# Reshaping a nanobody against a DUF2218 protein

The target was a DUF2218 domain-containing protein from Phenylobacterium sp.: MRSSSTIVTDHSHLYMAQLCHHFVDGAVAVLRDREGRIAFEAGEVYLRSSPVTLMILAQAPEPEALSVLEQTVEDQLRRLAEREPDLDVEWRRAPQPVDARP

The starting binder was a 124-residue nanobody: QVQLVESGGGLVQPGGSLRLSCAASGFTADGAIMGWFRQDPGKEREFVAALRWSSGRAAYADSVKGRFTISRDNAKNTLYLQMNNPKPEDTAVYYCARILDYFDVDDRDNYGYWGQGTQVTVSS

Folding the sequences together gives this model.
Amino acid sequence: MRSSSTIVTDHSHLYMAQLCHHFVDGAVAVLRDREGRIAFEAGEVYLRSSPVTLMILAQAPEPEALSVLEQTVEDQLRRLAEREPDLDVEWRRAPQPVDARP
Amino acid sequence: QVQLVESGGGLVQPGGSLRLSCAASGFTADGAIMGWFRQDPGKEREFVAALRWSSGRAAYADSVKGRFTISRDNAKNTLYLQMNNPKPEDTAVYYCARILDYFDVDDRDNYGYWGQGTQVTVSS
């Protein structure tokens, strides 16, 4: 199961790097260029940044596990984004196949 | 059907101001991401600004940051671009757009609905 969030922000690279750094002790995190990946026990989170967008893709085998990933990443992102307290983190559960562009 | 109609374009002096409007119809604004793009003759449309409708949170191209403000009015279902201190290089056709594929908001290929465009000319 997959869920994604597209976040409009000028701080996308910073937030992605900080998220990956935060979770390095509890998960396997990889940060490369405009992409990040965090392997949690419950599933995986993929991140991508552009100058104006942070995209987060969460993947887990079951809806409850997916919700845990969403909450875990969203909670930490909101702590990092103190200067953007109204940051809009909306999760969209994509139907299969995923509609992502290459 | 989603329809987008721009207005407010015209001639403006450097250092002046101009407000573009985009009347939107045929969609519920909740969850939408909308943007402004601009195009010089012979070039591709380039990103100007984008806004998440529900929160009003916005992001801008570096070239317009601090000078342009994107906003919306829920009651009028209208997106705005306030252009302050325009420069001759801001001369372009300005397009209102709504995202279709929720990926990078500065990528014109992710937008599926476009207005007809409105010409803005900044005198040199």
């Amino acid at each position: 199961m997959r869920s994604s969030s597209t976040i409009v922000t000028d701080h996308s690279h910073l937030y992605m790097a900080q998220l990956c750094h935060h979770f390095v002790d509890g998960a396997v995190a990889v940060l490369r260029d405009r992409e990040g990946r965090i392997a949690f026990e419950a599933g995986e989170v993929y991140l991508r940044s552009s100058p104006v967008t942070l995209m987060i893709l969460a993947q887990a085998p079951e809806p409850e596990a997916l919700s845990v990933l969403e909450q875990t990443v969203e909670d930490q992102l909101r702590r990092l984004a103190e200067r953007e307290p109204d940051l809009d983190v909306e999760w969209r559960r994509a139907p299969q196949p995923v509609d992502a562009r290459p | 059907q989603v329809q987008l109609v721009e207005s407010g374009g015209g001639l403006v002096q450097p250092g002046g101001s101009l407000r573009l409007s985009c009347a939107a119809s045929g969609f519920t604004a909740d969850g939408a991401i909308m943007g402004w793009f601009r195009q010089d003759p012979g070039k591709e449309r380039e990103f100007v600004a984008a806004l998440r409708w529900s929160s009003g949170r916005a992001a801008y191209a570096d070239s317009v940051k601090g000078r342009f403000t994107i906003s919306r009015d829920n009651a009028k279902n209208t997106l705005y671009l306030q252009m302050n201190n325009p420069k001759p290089e801001d001369t372009a056709v300005y397009y209102c757009a709504r995202i279709l594929d929720y990926f990078d908001v500065d990528d014109r290929d992710n937008y599926g609905y476009w207005g007809q465009g409105t010409q803005v000319t900044v005198s040199s």

The site spanned target strands carrying Thr6, Val8, Arg48, Thr53, Met55 and Arg92, and loops carrying Val52 and the acidic Asp10, Glu84, Asp88 and Glu90. Every structure and binding effect here was computed, not measured. Numbering runs sequentially along each chain, without an antibody scheme. Changed residues always belong to the binder, and the partners they touch to the target.

## Glutamine for Arg52, valine for Ala59

We began with glutamine in place of Arg52 and valine in place of Ala59, both in CDR2. The arginine had bonded to the target's Thr6 backbone and formed salt bridges with Asp88 and Glu90, while the alanine touched Val52. For predicted binding, the pair was about neutral, and the starting design remained the running best. Gln52 rested against Val8 and Asp88, and Val59 also reached Val8 and Thr9, so added packing may have offset the lost bonds.

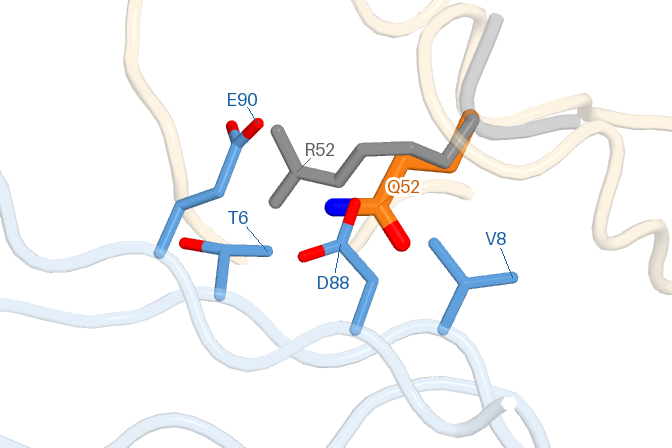
Glutamine in place of Arg52 near target Thr6, Val8, Asp88 and Glu90, with the old side chain gray, the new one orange and target residues blue. Throughout, dashed lines are the polar contacts of just the one model drawn; the text follows the consensus of the predictions, so the two can differ.

## Glutamate for Asp101

Next came glutamate in place of Asp101, a CDR3 residue with no steady target contact. Predicted affinity was roughly maintained, and the change was set aside. The longer acid only grazed Pro97, apparently finding little to hold.

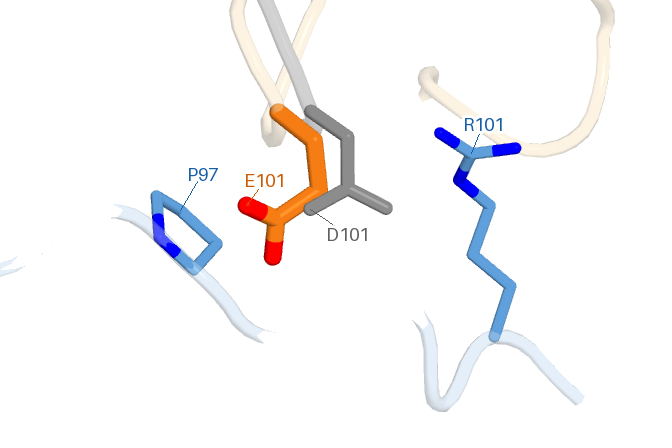
Glutamate in place of Asp101, with target Pro97 and Arg101.

## Threonine for Ile33, serine for Asp101, phenylalanine for Tyr102, lysine for Asp104

This variant put threonine in place of CDR1's Ile33, and serine, phenylalanine and lysine in place of Asp101, Tyr102 and Asp104. Ile33 had touched the target's Thr6, Tyr102 had met Thr6 and Arg92, and Asp104 had paired with Arg48. The modelled complex was far less stable, with no reliable placement. Lysine facing Arg48 could have been repulsive, but no change was isolated.

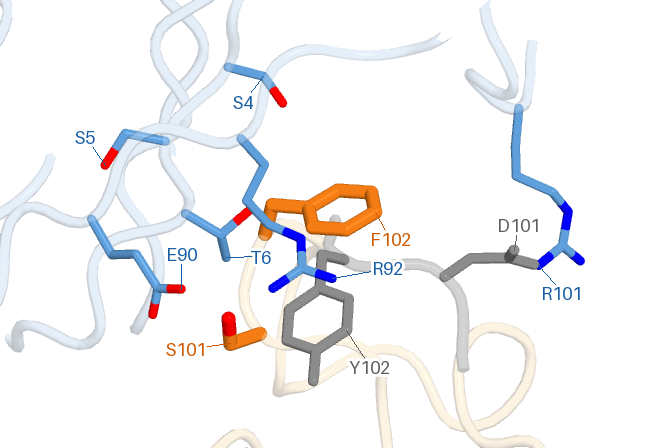
Phenylalanine and serine in place of Tyr102 and Asp101, laid onto the earlier pose near target Thr6, Glu90 and Arg92.

## Threonine for Ser54, serine for Ala59

Threonine went in place of Ser54, which hydrogen-bonded to the target's Asp88, and serine in place of Ala59, beside Val52. Predicted binding trailed far behind the running best. The pose was uncertain, so contacts could not explain why such modest changes cost so much.

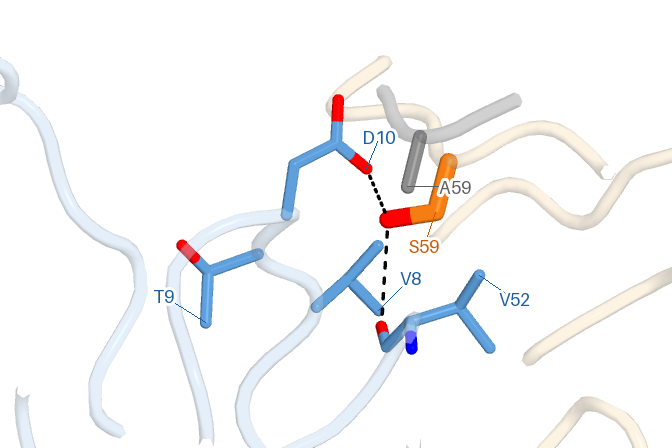
Serine in place of Ala59, with target Val8, Thr9, Asp10 and Val52.

## Histidine for Ser55 and Tyr102

Histidines went in place of CDR2's Ser55, which lay against the target's Asp88, and Tyr102, which lay against Arg92. As far as predicted binding went, this was strongly detrimental. No dependable pose emerged, and either change could have been responsible.

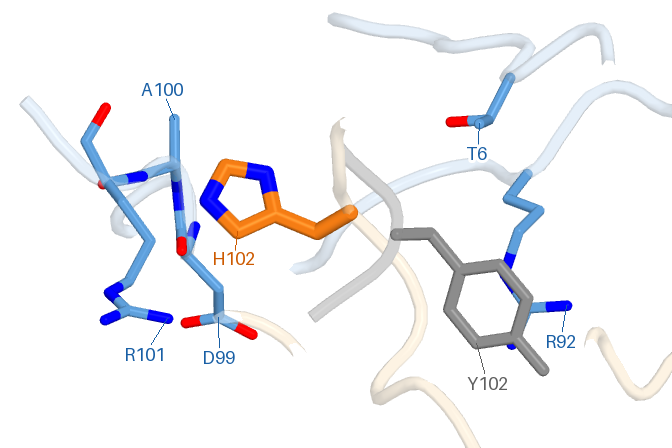
Histidine in place of Tyr102, laid onto the earlier pose near target Thr6 and Arg92.

## Leucine for Phe103

We then had leucine in place of Phe103, whose ring rested on the target's Met55 in CDR3's part of the site. Predicted affinity decreased, and the binder's placement became unclear. Leucine may have lost the ring's packing without offering anything in return.

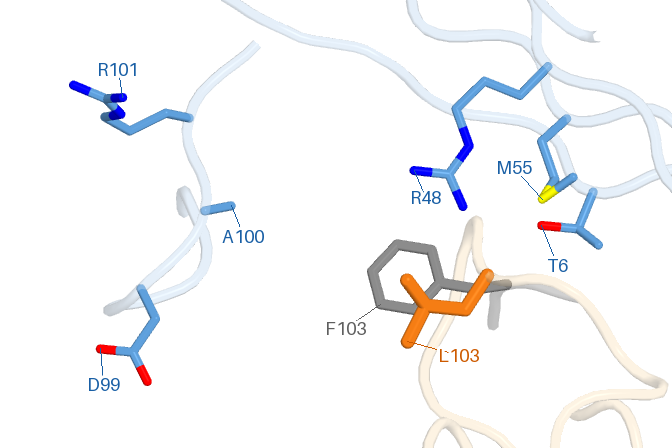
Leucine in place of Phe103, with target Thr6, Arg48 and Met55.

## Aspartate for Phe103

The same ring on Met55 was exchanged again, with aspartate in place of Phe103. The modelled complex was more stable, and this variant became the running best. Asp103 formed a salt bridge with the target's Arg48, suggesting that a complementary charge was worth more here than a hydrophobic side chain.

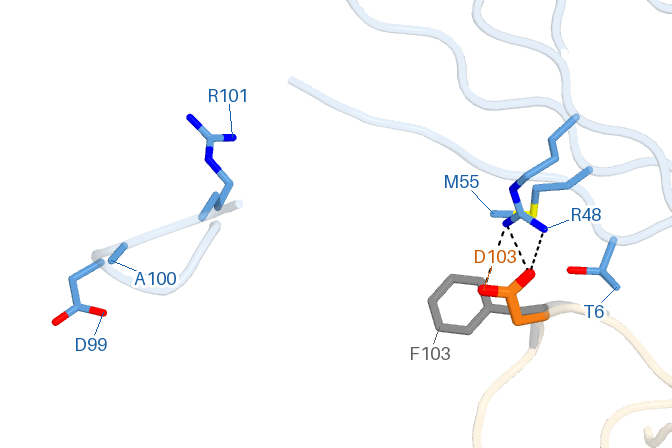
Aspartate in place of Phe103, with target Thr6, Arg48 and Met55.

## Tyrosine for Asp101, aspartate for Tyr102, proline for Asp104, isoleucine for Val105

Within CDR3, tyrosine, aspartate, proline and isoleucine went in place of Asp101, Tyr102, Asp104 and Val105. Tyr102 had touched the target's Thr6 and Arg92, Asp104 had met Arg48 and Ser50, and Val105 had met Val52 and Thr53. Predicted binding trailed the running best, without a trustworthy pose. Proline might have distorted the loop, though the changes could not be separated.

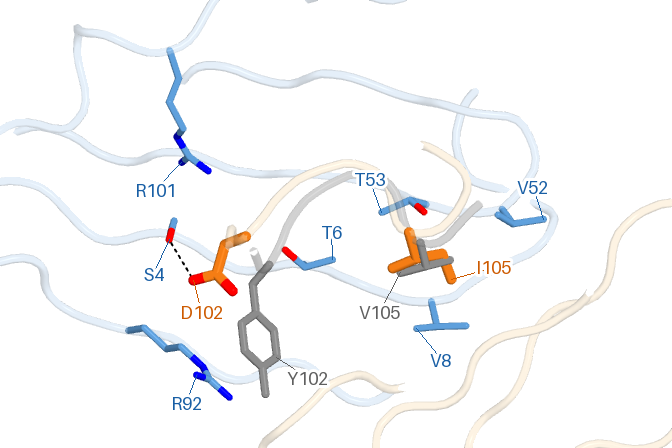
Isoleucine and aspartate in place of Val105 and Tyr102, with target Thr6, Val8, Val52, Thr53 and Arg92.

## Tyrosine for Gly31, threonine for Ser54, glutamine for Ser55, arginine for Tyr102

Here tyrosine, threonine, glutamine and arginine went in place of Gly31, Ser54, Ser55 and Tyr102. CDR1's Gly31 had brushed the target's Glu90, both serines had met Asp88, and Tyr102 had met Thr6 and Arg92. The combination was predicted to be strongly detrimental, and no convincing pose remained. Arginine beside the target's Arg92 was one suspect.

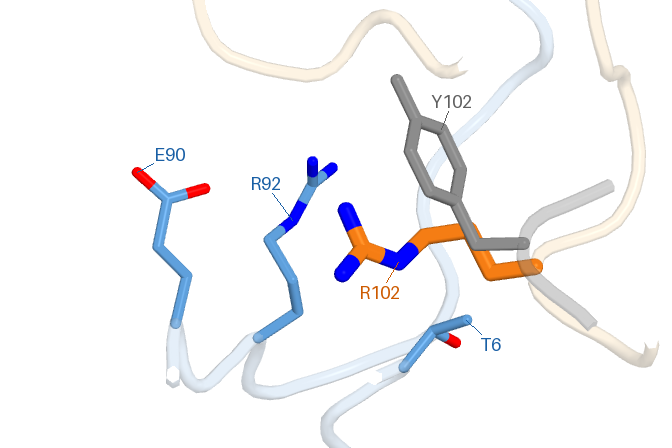
Arginine in place of Tyr102, with target Thr6, Glu90 and Arg92.

## Lysine for Tyr102

A single change followed, lysine in place of Tyr102, which lay on the target's Arg92 and made a backbone hydrogen bond to Thr6. Predicted affinity decreased sharply. The pose was unresolved, but repulsion from Arg92 would fit this variant and the preceding one.

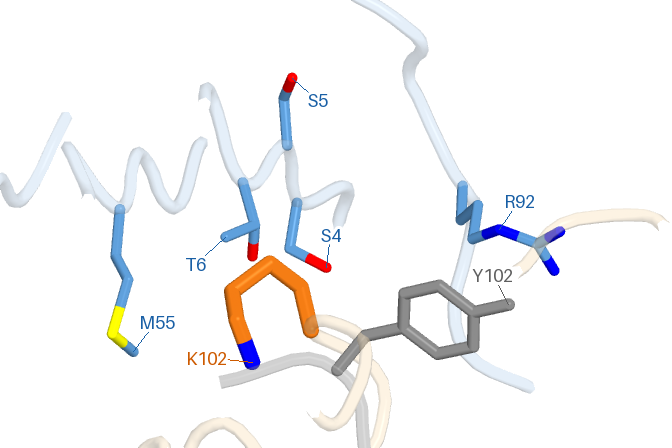
Lysine in place of Tyr102, with target Ser4, Thr6 and Arg92.

## Lysine for Gly31, threonine for Arg52

Lysine went in place of Gly31, at the edge of the target's Glu90, and threonine in place of Arg52, the partner of Thr6, Asp88 and Glu90. The modelled complex was more stable, and both changes were carried forward. Lys31 formed a salt bridge with Glu90 and a backbone hydrogen bond to Arg92, while Thr52 only skimmed Val8 and Asp88. Lysine seemed to have taken over part of the arginine's job.

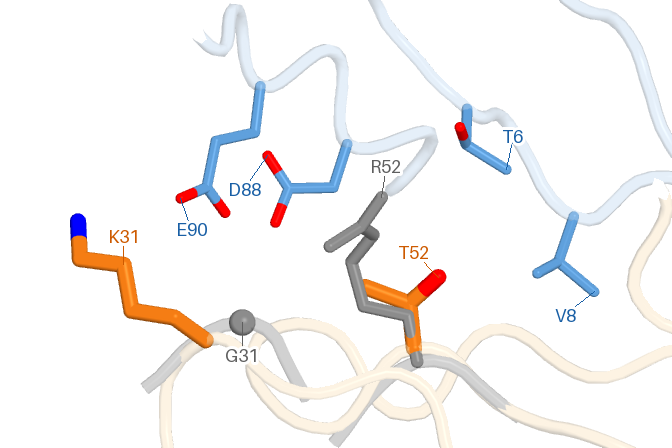
Threonine and lysine in place of Arg52 and Gly31, with target Thr6, Val8, Asp88 and Glu90.

## Glycine for Lys31, proline for Tyr102

This variant had glycine in place of Lys31, the partner of target Glu90 and Arg92, and proline in place of Tyr102, against Thr6 and Arg92. Its predicted binding fell far short of the running best. Pro102 kept the backbone bond to Thr6 and still touched Arg92, but Gly31 hardly reached the target. Losing both the salt bridge and the ring probably mattered.

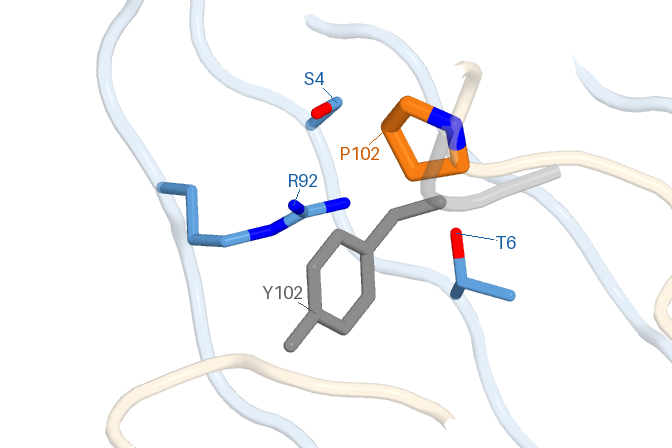
Proline in place of Tyr102, with target Ser4, Thr6 and Arg92.

## Arginine for Thr52

Arginine returned in place of Thr52, which lightly touched the target's Val8 and Asp88. For predicted binding, this was detrimental. Arg52 bonded to Thr6 and Glu90 again, while the binder's Val105 lost contact with Val8. With Lys31 present, threonine was therefore preferred, perhaps because a second positive charge near Glu90 added little.

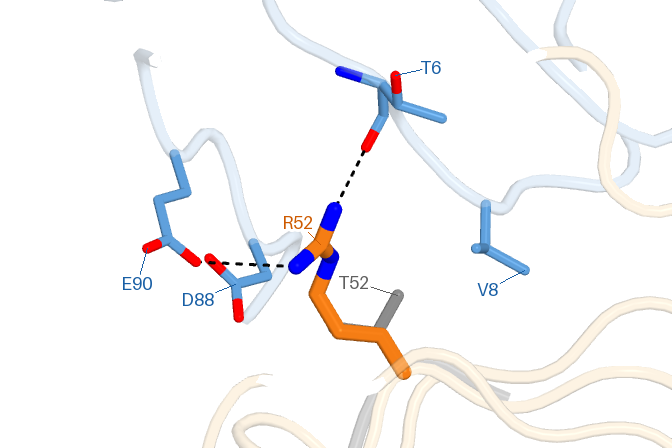
Arginine in place of Thr52, with target Thr6, Val8, Asp88 and Glu90.

## Leucine for Asp104

Next was leucine in place of Asp104, by now only loosely touching the target's Arg48, Ser50, Thr53 and Met55. Predicted affinity increased, making this the running best. Leu104 nestled against Arg48, Ser49, Ser50 and Thr53. With the binder's Asp103 available to pair with Arg48, filling this space was likely more useful than a second acid.

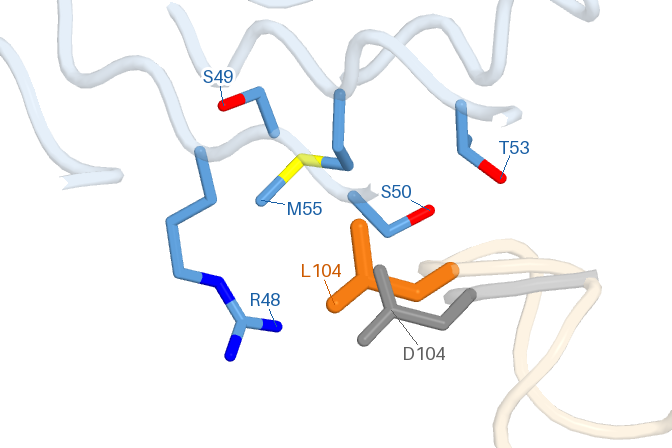
Leucine in place of Asp104, with target Arg48, Ser49, Ser50, Thr53 and Met55.

## Proline for Tyr102

Proline in place of Tyr102, the neighbor of target Thr6 and Arg92, now came alone. The modelled complex was less stable. Pro102 still touched Arg92, but its backbone bond to Thr6 vanished, as did Lys31's to Arg92. Proline appeared a poor substitute whether or not the Thr6 bond survived.

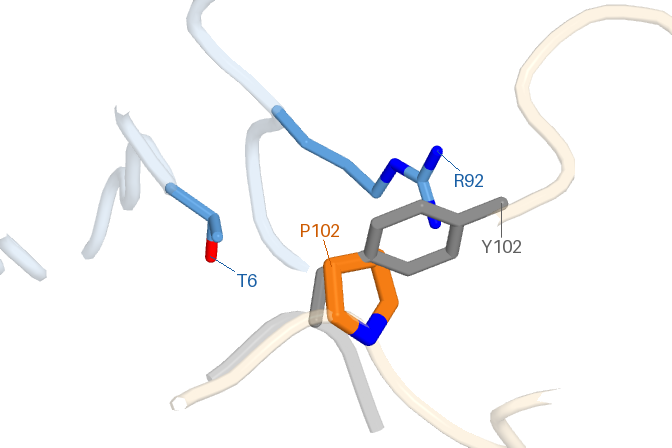
Proline in place of Tyr102, with target Thr6 and Arg92.

## Glutamate for Asp106

Glutamate went in place of CDR3's Asp106, which hydrogen-bonded to the target's Ser50 and touched Val52. Predicted binding trailed the running best, even though Glu106 added a hydrogen bond to Thr53. The binder's Asp103 lost Met55 and Leu104 lost Ser49, so the extra length may have displaced the loop.

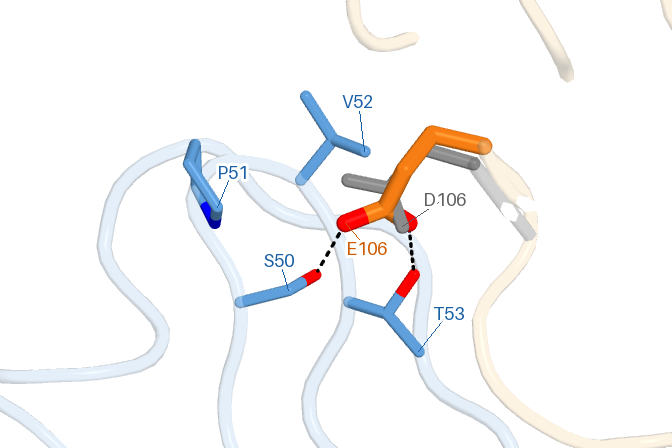
Glutamate in place of Asp106, with target Ser50, Pro51, Val52 and Thr53.

## Arginine for Ser54, valine for Ala59, aspartate for Tyr102, isoleucine for Val105

Arginine, valine, aspartate and isoleucine went in place of Ser54, Ala59, Tyr102 and Val105. These had respectively touched the target's Asp88, Val52, Thr6 with Arg92, and Thr53. For predicted binding, the set was beneficial, and it became the running best.

Arg54 paired with Glu90, while Lys31 gave up its bonds there and to Arg92. Asp102 formed a salt bridge with Arg92 and hydrogen bonds to Ser4 and Thr6. Val59 and Ile105 both packed against Val8 and Val52. Matched charges and fuller packing plausibly contributed, but no single change could take the credit. Asp102 and Ile105 had also appeared in a weaker variant, so their company evidently mattered.

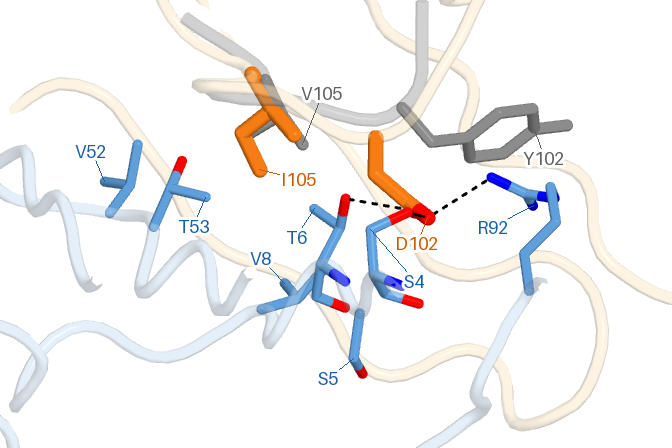
Aspartate and isoleucine in place of Tyr102 and Val105, with target Ser4, Thr6, Val8, Val52, Thr53 and Arg92.

## Lysine for Thr52, tryptophan for Arg57

Lysine went in place of Thr52, hydrogen-bonded to the target's Asp88, and tryptophan in place of CDR2's Arg57, which paired with Glu84 and touched Leu87. Predicted affinity decreased greatly. Lys52 formed a salt bridge with Asp88, and Trp57 spread over Val8, Glu84, Asp86 and Leu87. These contacts did not explain the drop, though the lost Glu84 salt bridge or crowding might have.

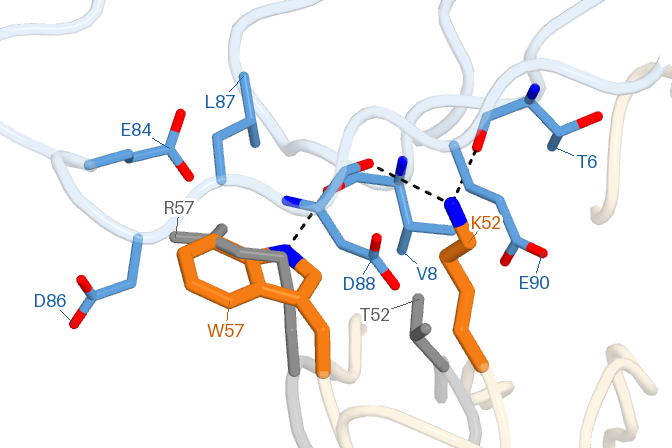
Tryptophan and lysine in place of Arg57 and Thr52, with target Val8, Glu84, Asp86, Leu87 and Asp88.

## What the predictions favored

The best design carried Lys31, Thr52, Arg54, Val59, Asp102, Asp103, Leu104 and Ile105. It had a confidently modelled interface and was predicted to bind far better than the start.

Its sequence was: QVQLVESGGGLVQPGGSLRLSCAASGFTADKAIMGWFRQDPGKEREFVAALTWRSGRAVYADSVKGRFTISRDNAKNTLYLQMNNPKPEDTAVYYCARILDDDLIDDRDNYGYWGQGTQVTVSS

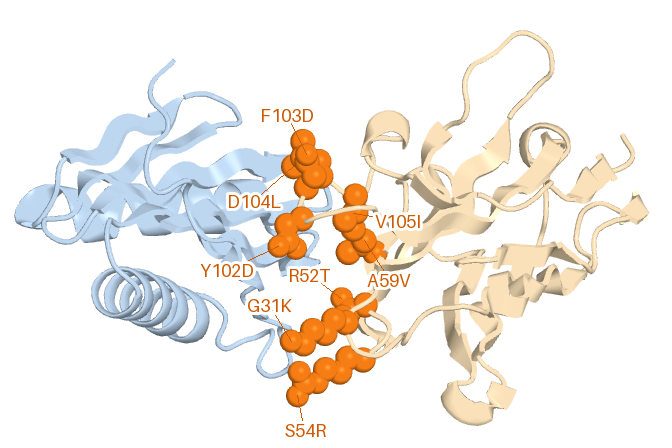
The whole final complex, with the target pale blue, the binder pale orange and side chains that differ from the start as orange spheres.

The predictions favored acids at binder positions 102 and 103, facing the target's Arg92 and Arg48. Across the site, they favored positive side chains at 54, 57 and framework position 65, facing Glu90, Glu84 and Asp10. Between these, binder Val59, Ile105 and Phe47 covered the hydrophobic patch around Val8 and Val52, Ile33 met Thr6, and Leu104 filled the space beside Arg48. Short polar residues completed the fit, with Thr52 and Ser55 on the target's Asp88 and Asp106 on Ser50. Several of these choices were never tested alone.

The predictions argued against positive charge or proline at binder position 102, leucine at 103, a longer acid at 106, and a long basic side chain at 52 once Lys31 was present.